# Minibinder design against a bacterial biotin carboxyl carrier protein

A tyrosine in a loop was the only aromatic residue at the chosen site on the target, a bacterial biotin carboxyl carrier protein of acetyl-CoA carboxylase. All structures and binding outcomes described here were computed, not measured.

Target sequence: MPLPKLESLFKSEDSLFRILAPKVGLFSDAPQDGSFLLGGSFIGKLRVLNVTYDLRLPADAYGRVIIDSELDKSIPVAYGQELFRLNPETKLVEAEKEIMHKKEGTFDIEEEGFIVRAFTDGIFYRRPSPDEPPFVVEGQKIEKGKALGLIEIMKTFNHIIFDGTDKSDSGVIAKILIDDMEEVKKGQPLFVIED

Starting 90-residue binder: NSKKKKLKKIQEQIQELIILIKAVFILFIKRLKEVFEEFIKDLKESGKKNIEKIKKKSQKKLEEANEQFQKSKEQLKEAFEEILEELKSQ

Predicted structure:
Amino acid sequence: MPLPKLESLFKSEDSLFRILAPKVGLFSDAPQDGSFLLGGSFIGKLRVLNVTYDLRLPADAYGRVIIDSELDKSIPVAYGQELFRLNPETKLVEAEKEIMHKKEGTFDIEEEGFIVRAFTDGIFYRRPSPDEPPFVVEGQKIEKGKALGLIEIMKTFNHIIFDGTDKSDSGVIAKILIDDMEEVKKGQPLFVIED
Amino acid sequence: NSKKKKLKKIQEQIQELIILIKAVFILFIKRLKEVFEEFIKDLKESGKKNIEKIKKKSQKKLEEANEQFQKSKEQLKEAFEEILEELKSQ
């Protein structure tokens, strides 16, 4: 049975979005630091006594998660308490809208296995720097939390983190569908994972 | 049995409510402290030339803190009333 959904509050401050608790309760399952989120994204659970809410990001908020503290456990929060911040990287969002308007429907793919897709437009990098080996190679066994690559957005490098498949917290890189330093579009398939 | 399980559940809800009440008060006190510290810092950096501007900034932040505190209190009151209704239906 799906949990009732509840949107967080947010406020712009110092060129960041402050994501705020909409109710008093126990907040858990915060997003991973460094993740990039769009409006409607899952951002955690909020339990108010007998009711647990599926917290969602408002449609107008977006960006890279900044969390300064460990949130492995549930924490009590008050109305309007800051849960985390987002760095919006504003130009990417506007460019993304324009590109998607032009290129609708181009990213359907028939592949067996779990598909990891680009969370945004940008430039894909297979390695942390030109002098280092790739994050992953085909055939490599991976676990939840493994960095698969980077997407550069407005001069900011963003990790692509494996968050498990729909069936497992581990898998094997079956295919890498993109080369180093190539331009990618939001929704474009990047990796095929076998669990 | 069934009544004993319900009473234990209500006890757990009350303890959770106490935790939430403490969190609300701790946050409110923290915000008041932060406003005061920022006020003093602003006075030190600007001298006393801009005291009215600094006062207005601090008053706005206090109003925001109070508004959020009052909304938290309302939500806690609603939660407490739900526990009371559950207890009455025993």

The binder met the site with two helices. Helix 1 ran past target Asn50, Leu49, Arg47, Leu26 and Pro76, while helix 2 faced target Tyr79, Val24 and Leu49. Each variant was made from, and compared with, the best design so far, called the parent.

Variant 1. E16M+K71P was scored, and the predicted verdict was a large loss. Binder Glu16, in helix 1, had formed a salt bridge with target Arg47 and a hydrogen bond to the Leu49 backbone. Methionine lay against target Leu26, Arg47 and Leu49 but made neither bond. Binder Pro71 still touched target Tyr79, as lysine had, although proline tends to bend helices and may have disturbed helix 2. Binder Arg31 and Gln75 each lost a hydrogen bond, and Gln68 left target Tyr79.

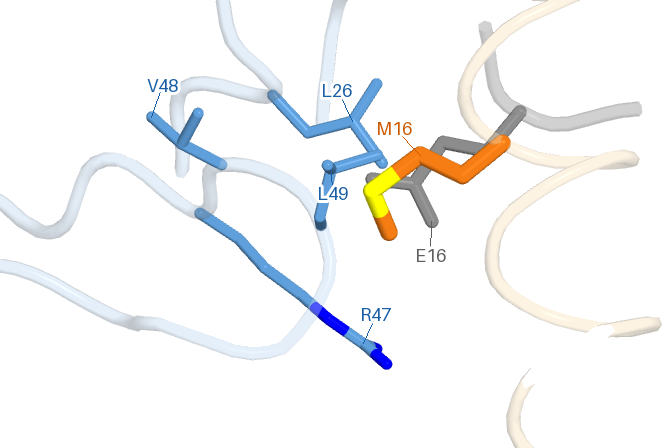
E16M beside target Leu26, Arg47 and Leu49, with the old side chain gray, the new one orange and target residues blue. Only one of the repeated predictions is pictured each time, with dashes for its possible hydrogen bonds; the text goes by what most predictions agree on, which may be fewer bonds.

Variant 2. E16W+Q75K probably impaired binding severely. Binder Trp16 rested on target Leu26, Arg47 and Leu49 without either of glutamate's bonds. In helix 2, binder Gln75 had hydrogen bonded to the backbone of target Pro22 and Val24 while lying against Lys23, Val24 and Tyr79. Lysine kept only the Tyr79 contact, perhaps because its charge sat poorly near target Lys23. Both edits removed backbone bonds, so neither could be blamed alone.

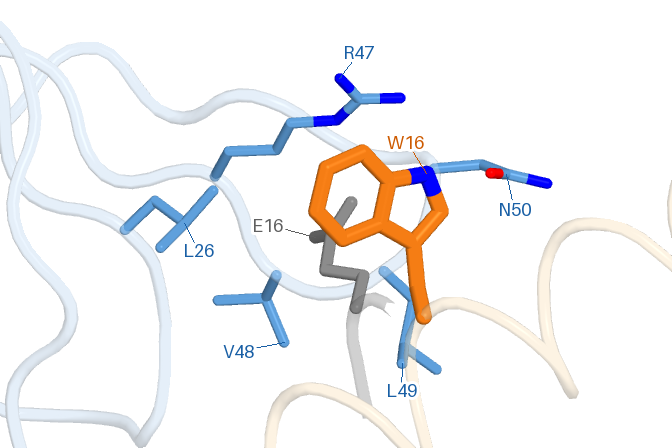
E16W with target Leu26, Arg47, Leu49 and Asn50.

Variant 3. With E16D+S72L, recognition of the target was predicted to deteriorate sharply. The binder could not be placed reliably, so the new contacts were unknown. Aspartate kept the charge of binder Glu16 on a shorter side chain. Leucine removed the hydroxyl that had linked binder Ser72, in helix 2, to the backbone of target Tyr79, and may also have been too large there.

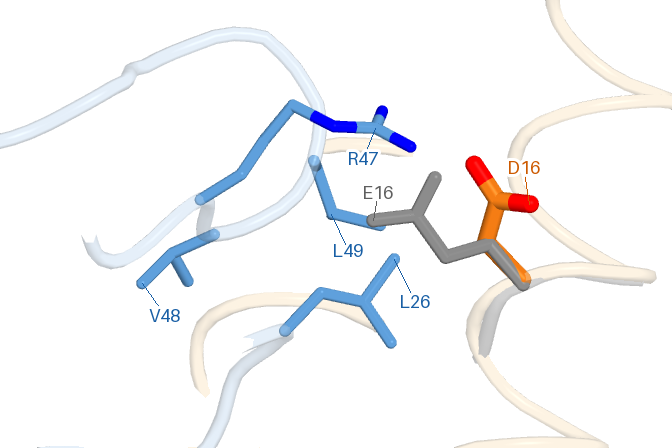
E16D laid onto the parent's pose, near target Leu26, Arg47 and Leu49.

Variant 4. Introducing A23N+I83T left the predicted affinity about unchanged. Binder Ala23, in helix 1, had simply touched target Pro76. Asparagine kept that contact and added hydrogen bonds to the Pro76 backbone and to target Gln81. In helix 2, Thr83 met target Asn50 where isoleucine had met Leu49, and binder Glu86 gained a bond to Asn50. Binder Val24 and Gln75 both lost packing against target Val24, which may have offset the new bonds.

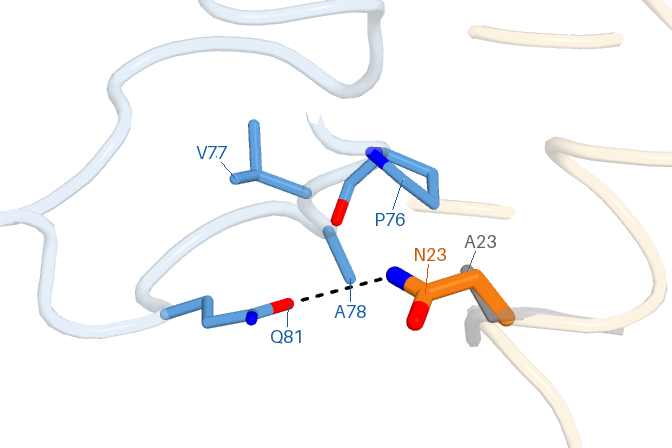
A23N with target Pro76, Val77, Ala78 and Gln81.

Variant 5. For A79S+E86D, the computed verdict was a loss. Binder Ser79, in helix 2, touched target Leu49 just as alanine had. Binder Glu86 had only grazed target Asn50, and aspartate made no lasting contact. These small differences did not explain the result, though a hydroxyl may have suited the nonpolar leucine poorly, and both new residues favor helices less than the old ones.

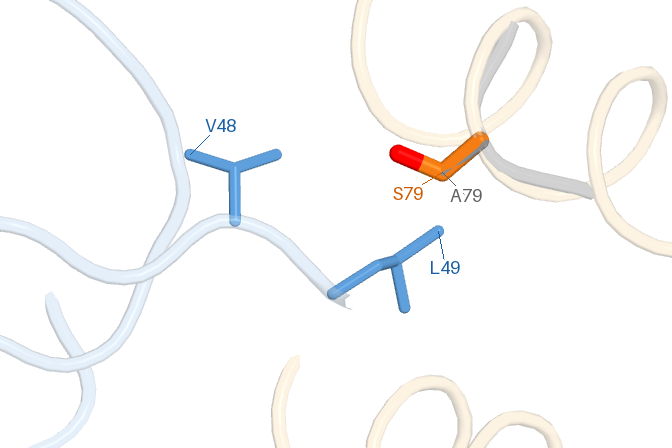
A79S beside target Val48 and Leu49.

Variant 6. L20F+S72V probably weakened binding greatly, and no dependable model of the complex emerged. Binder Leu20, in helix 1, had covered a nonpolar patch formed by target Val24, Gly25, Leu26 and Pro76. Phenylalanine kept that character with more bulk, while valine removed the bond from binder Ser72 to the target Tyr79 backbone. This second collapse on replacing Ser72 suggested that the serine mattered, although neither variant isolated it.

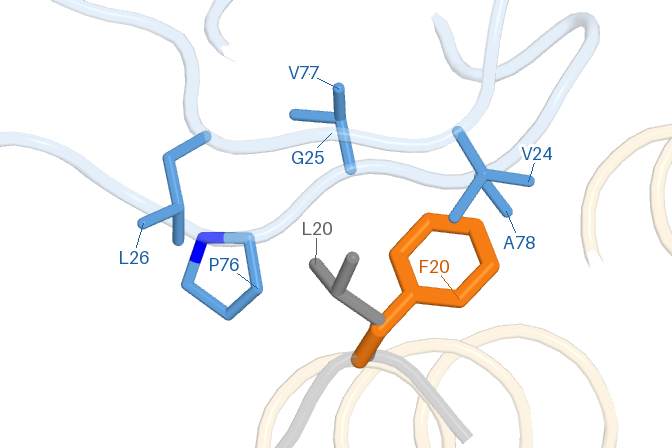
L20F laid onto the parent's pose, near target Val24, Gly25, Leu26 and Pro76.

Variant 7. With A23S+E64R, recognition was expected to continue essentially unaltered. Binder Ser23 kept alanine's contact with target Pro76 and added a hydrogen bond to its backbone. In helix 2, Arg64 replaced glutamate's salt bridge to target Lys11 with two neighboring positive charges. Binder Glu86 again bonded to target Asn50. Either the salt bridge contributed little or the new bonds made up for it.

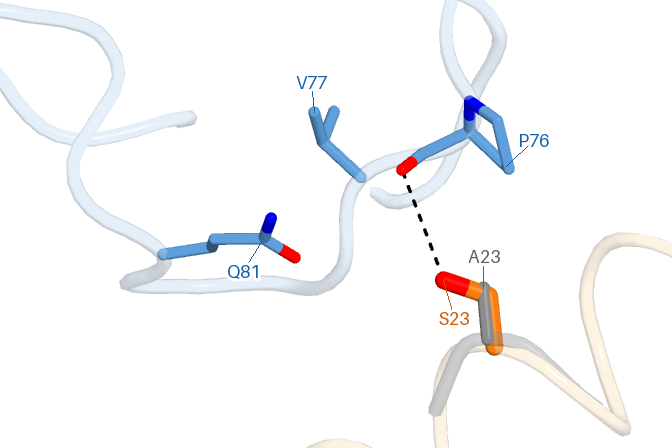
A23S with target Pro76, Val77 and Gln81.

Variant 8. Introducing R31L+L76K greatly decreased the predicted affinity and left the binder's position uncertain. Binder Arg31, in helix 1, had donated a hydrogen bond to the backbone of target Gly80, which a leucine side chain cannot do. Binder Leu76, in helix 2, had rested on target Val24, so lysine may have brought a charge into a nonpolar part of the interface.

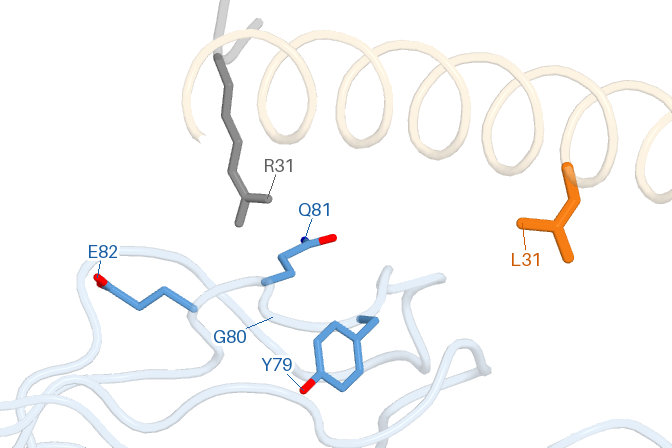
R31L laid onto the parent's pose, near target Tyr79, Gly80, Gln81 and Glu82.

Variant 9. R31T+Q75W was scored as a large predicted loss. Binder Thr31 gave up arginine's bond to target Gly80 and had no stable contact. Binder Trp75 lay against target Lys23 and Val24 but lacked both of glutamine's backbone bonds. Further along helix 2, Leu76 lost target Val24, and Ala79 and Ile83 lost target Leu49, suggesting that the large ring had pushed the helix away.

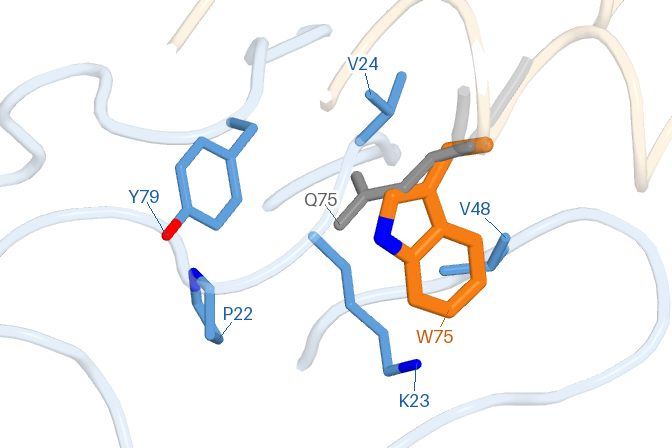
Q75W with target Pro22, Lys23, Val24 and Tyr79.

Variant 10. K9H+I19L probably made no real difference to binding. In helix 1, binder His9 hydrogen bonded to target Asn50, which lysine had scarcely reached, and binder Glu86 did so too. Binder Leu19 touched target Pro76 as isoleucine had, a like-for-like nonpolar exchange. Extra bonds to target Asn50 seemed to be worth little, perhaps because water competes for them.

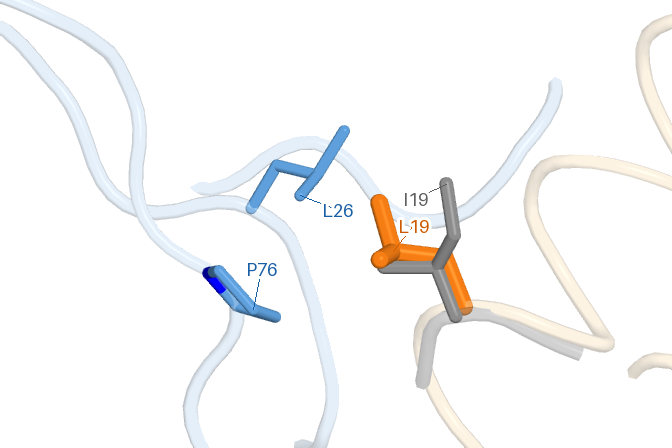
I19L beside target Leu26 and Pro76.

Variant 11. With Q68N+K71I, recognition was predicted to improve, and this variant became the parent. Both binder positions, in helix 2, touched target Tyr79 before and after. Isoleucine may have given the ring a firmer nonpolar surface than flexible, charged lysine, but the shorter Asn68 could also have contributed. Binder Glu86 bonded to target Asn50, as it had in several neutral variants, so that bond was an unlikely explanation.

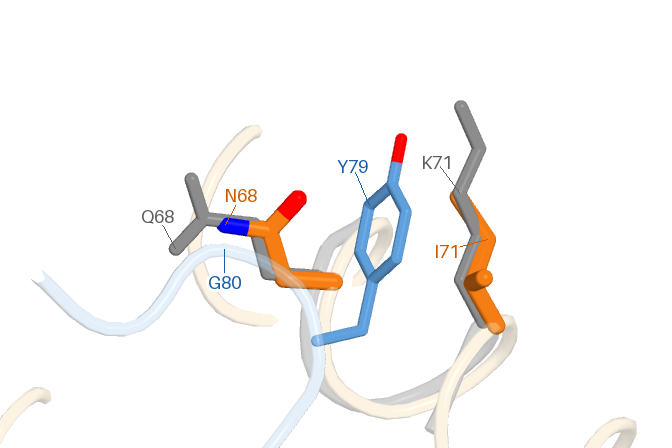
Q68N+K71I with target Tyr79 and Gly80.

Variant 12. Introducing L20V+A79L left the modelled affinity much the same. Binder Val20 kept target Val24, Gly25 and Leu26 but no longer reached Pro76. Binder Leu79 added target Val48 to alanine's contact with Leu49. Binder Gln13 gained contact with target Leu49 as Glu16 lost it, and the Val24 residues of the two chains parted. More nonpolar bulk on helix 2 may have balanced less on helix 1.

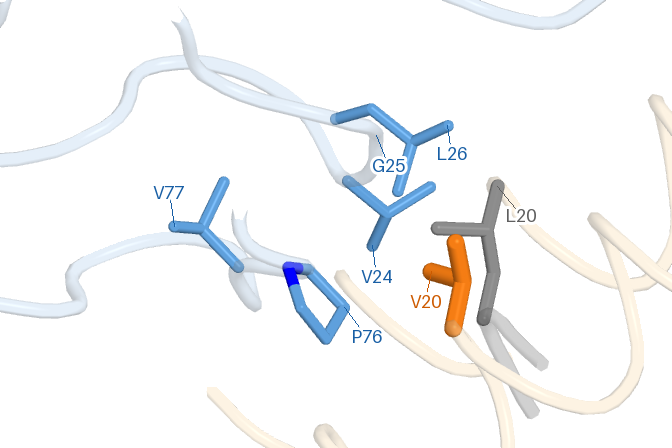
L20V with target Val24, Gly25, Leu26 and Pro76.

Variant 13. For E16Q+E86M, the predicted verdict was neutral. Binder Gln16 lost the salt bridge with target Arg47 but kept glutamate's packing on Leu26 and Leu49 and its bond to the Leu49 backbone. Binder Met86 gave up the bond to target Asn50, and Gln13 picked up contact with target Leu49. The charge at binder position 16 therefore appeared dispensable, at least with a polar side chain of the same length.

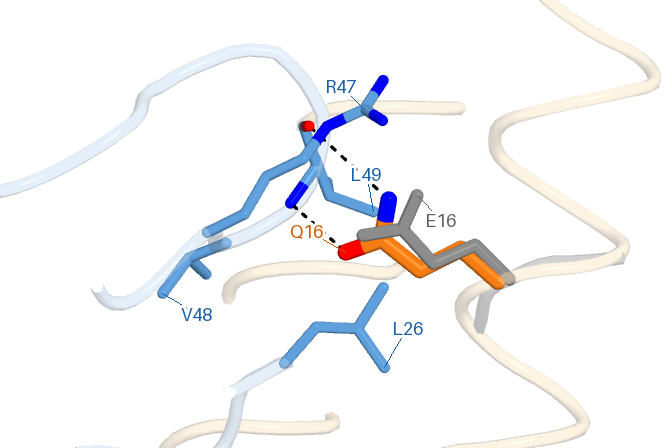
E16Q beside target Leu26, Arg47 and Leu49.

Variant 14. L17I+L20Y probably had little effect on binding. In helix 1, binder Ile17 settled against target Leu49, which leucine had only brushed. Binder Tyr20 kept target Val24, Gly25 and Leu26, traded Pro76 for Val48 and Leu49, and hydrogen bonded to the Arg47 and Leu49 backbone. In exchange, binder Glu16 lost its backbone bond, and Leu76 and Ala79 lost their packing. An aromatic ring could thus fit at position 20, which pointed further toward S72V as the problem in variant 6.

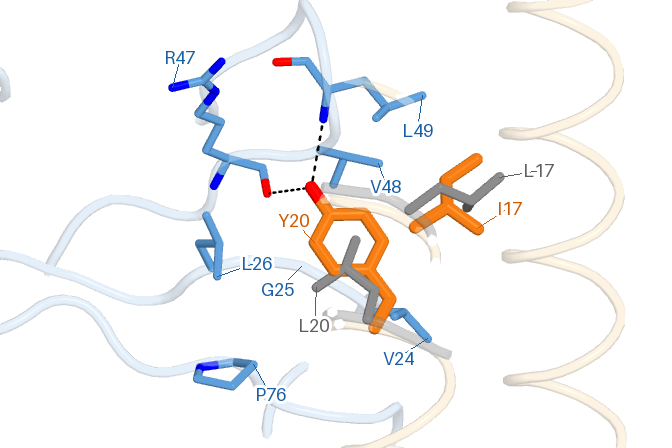
L17I+L20Y with target Val24, Leu26, Arg47, Val48 and Leu49.

Variant 15. With K9Q+L27Y, recognition was expected to improve, and this variant became the parent. In helix 1, binder Leu27 had touched only target Gln81 in the previous parent, whereas tyrosine covered Ala78 as well. Binder Gln9, like lysine, hardly reached target Asn50. Binder Gln13 gained packing on that asparagine, and Glu86 lost its bond to it. The broader ring was a plausible source of the gain, though it was not tested alone.

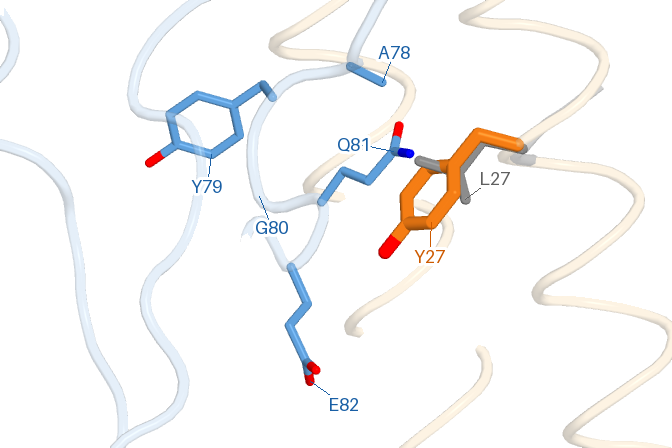
L27Y with target Ala78, Tyr79, Gly80 and Gln81.

Variant 16. Introducing L20R+I83M decreased the predicted affinity by a wide margin. Binder Arg20 kept target Val24, Gly25 and Leu26 but lost Pro76. The tolerated valine and tyrosine had also lost Pro76, so a positive charge on this nonpolar patch, near target Arg47, was a likelier cause. Binder Met83 also retained little of isoleucine's contact with target Leu49, and binder Gln13, Glu16 and Ala79 each lost packing.

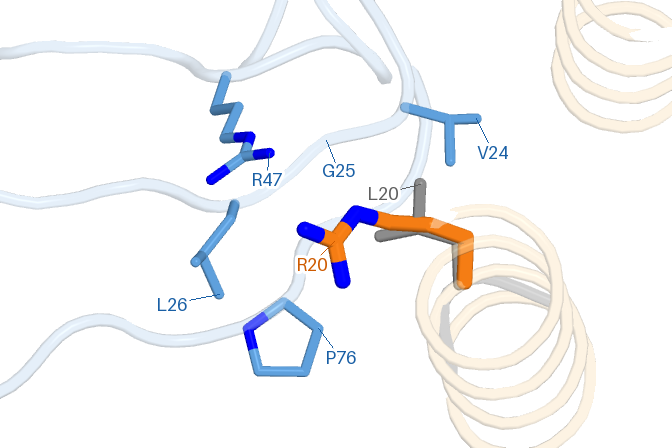
L20R with target Val24, Gly25, Leu26, Arg47 and Pro76.

The best design was variant 15, which carried K9Q+L27Y+Q68N+K71I. It was predicted to bind better than the start, and its interface was modelled with confidence.

Final binder: NSKKKKLKQIQEQIQELIILIKAVFIYFIKRLKEVFEEFIKDLKESGKKNIEKIKKKSQKKLEEANENFQISKEQLKEAFEEILEELKSQ

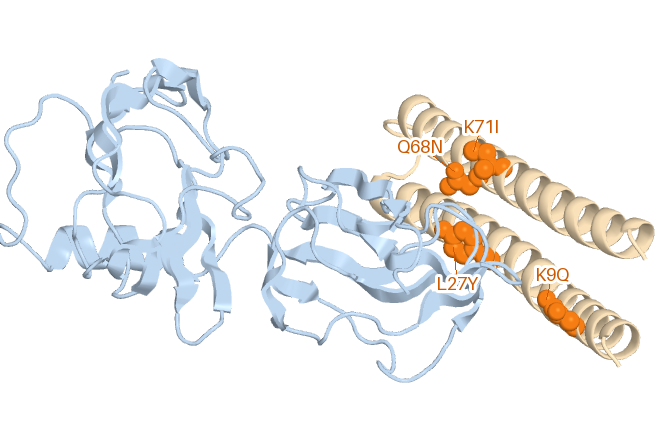
The final complex, with the target pale blue, the binder pale orange and the side chains that differ from the start as orange spheres.

The predictions favored close packing around the target loop from Ala78 to Gln81. Both gains involved it, with binder Asn68 and Ile71 against target Tyr79, and binder Tyr27 across target Ala78 and Gln81. They also favored keeping the small Ser72 and the amide of Gln75, which bonded to the target backbone. Elsewhere, binder position 20 suited an uncharged leucine, valine or tyrosine over target Val24 to Leu26, and position 16 suited glutamate or glutamine. Nonpolar residues at binder positions 76, 79 and 83 covered target Val24 and Leu49.

Extra hydrogen bonds to target Asn50 or Pro76 brought no clear predicted benefit, and the salt bridges to target Lys11 and Arg47 appeared replaceable. The role of binder Arg31 remained uncertain, since variants replacing it fared badly but its bond was absent from the final interface. Because edits came in pairs, individual blame was an inference. With that caveat, the predictions favored avoiding proline within helix 2, positive charge at binder positions 20 and 76, and larger side chains that sacrificed the backbone bonds at positions 72 and 75.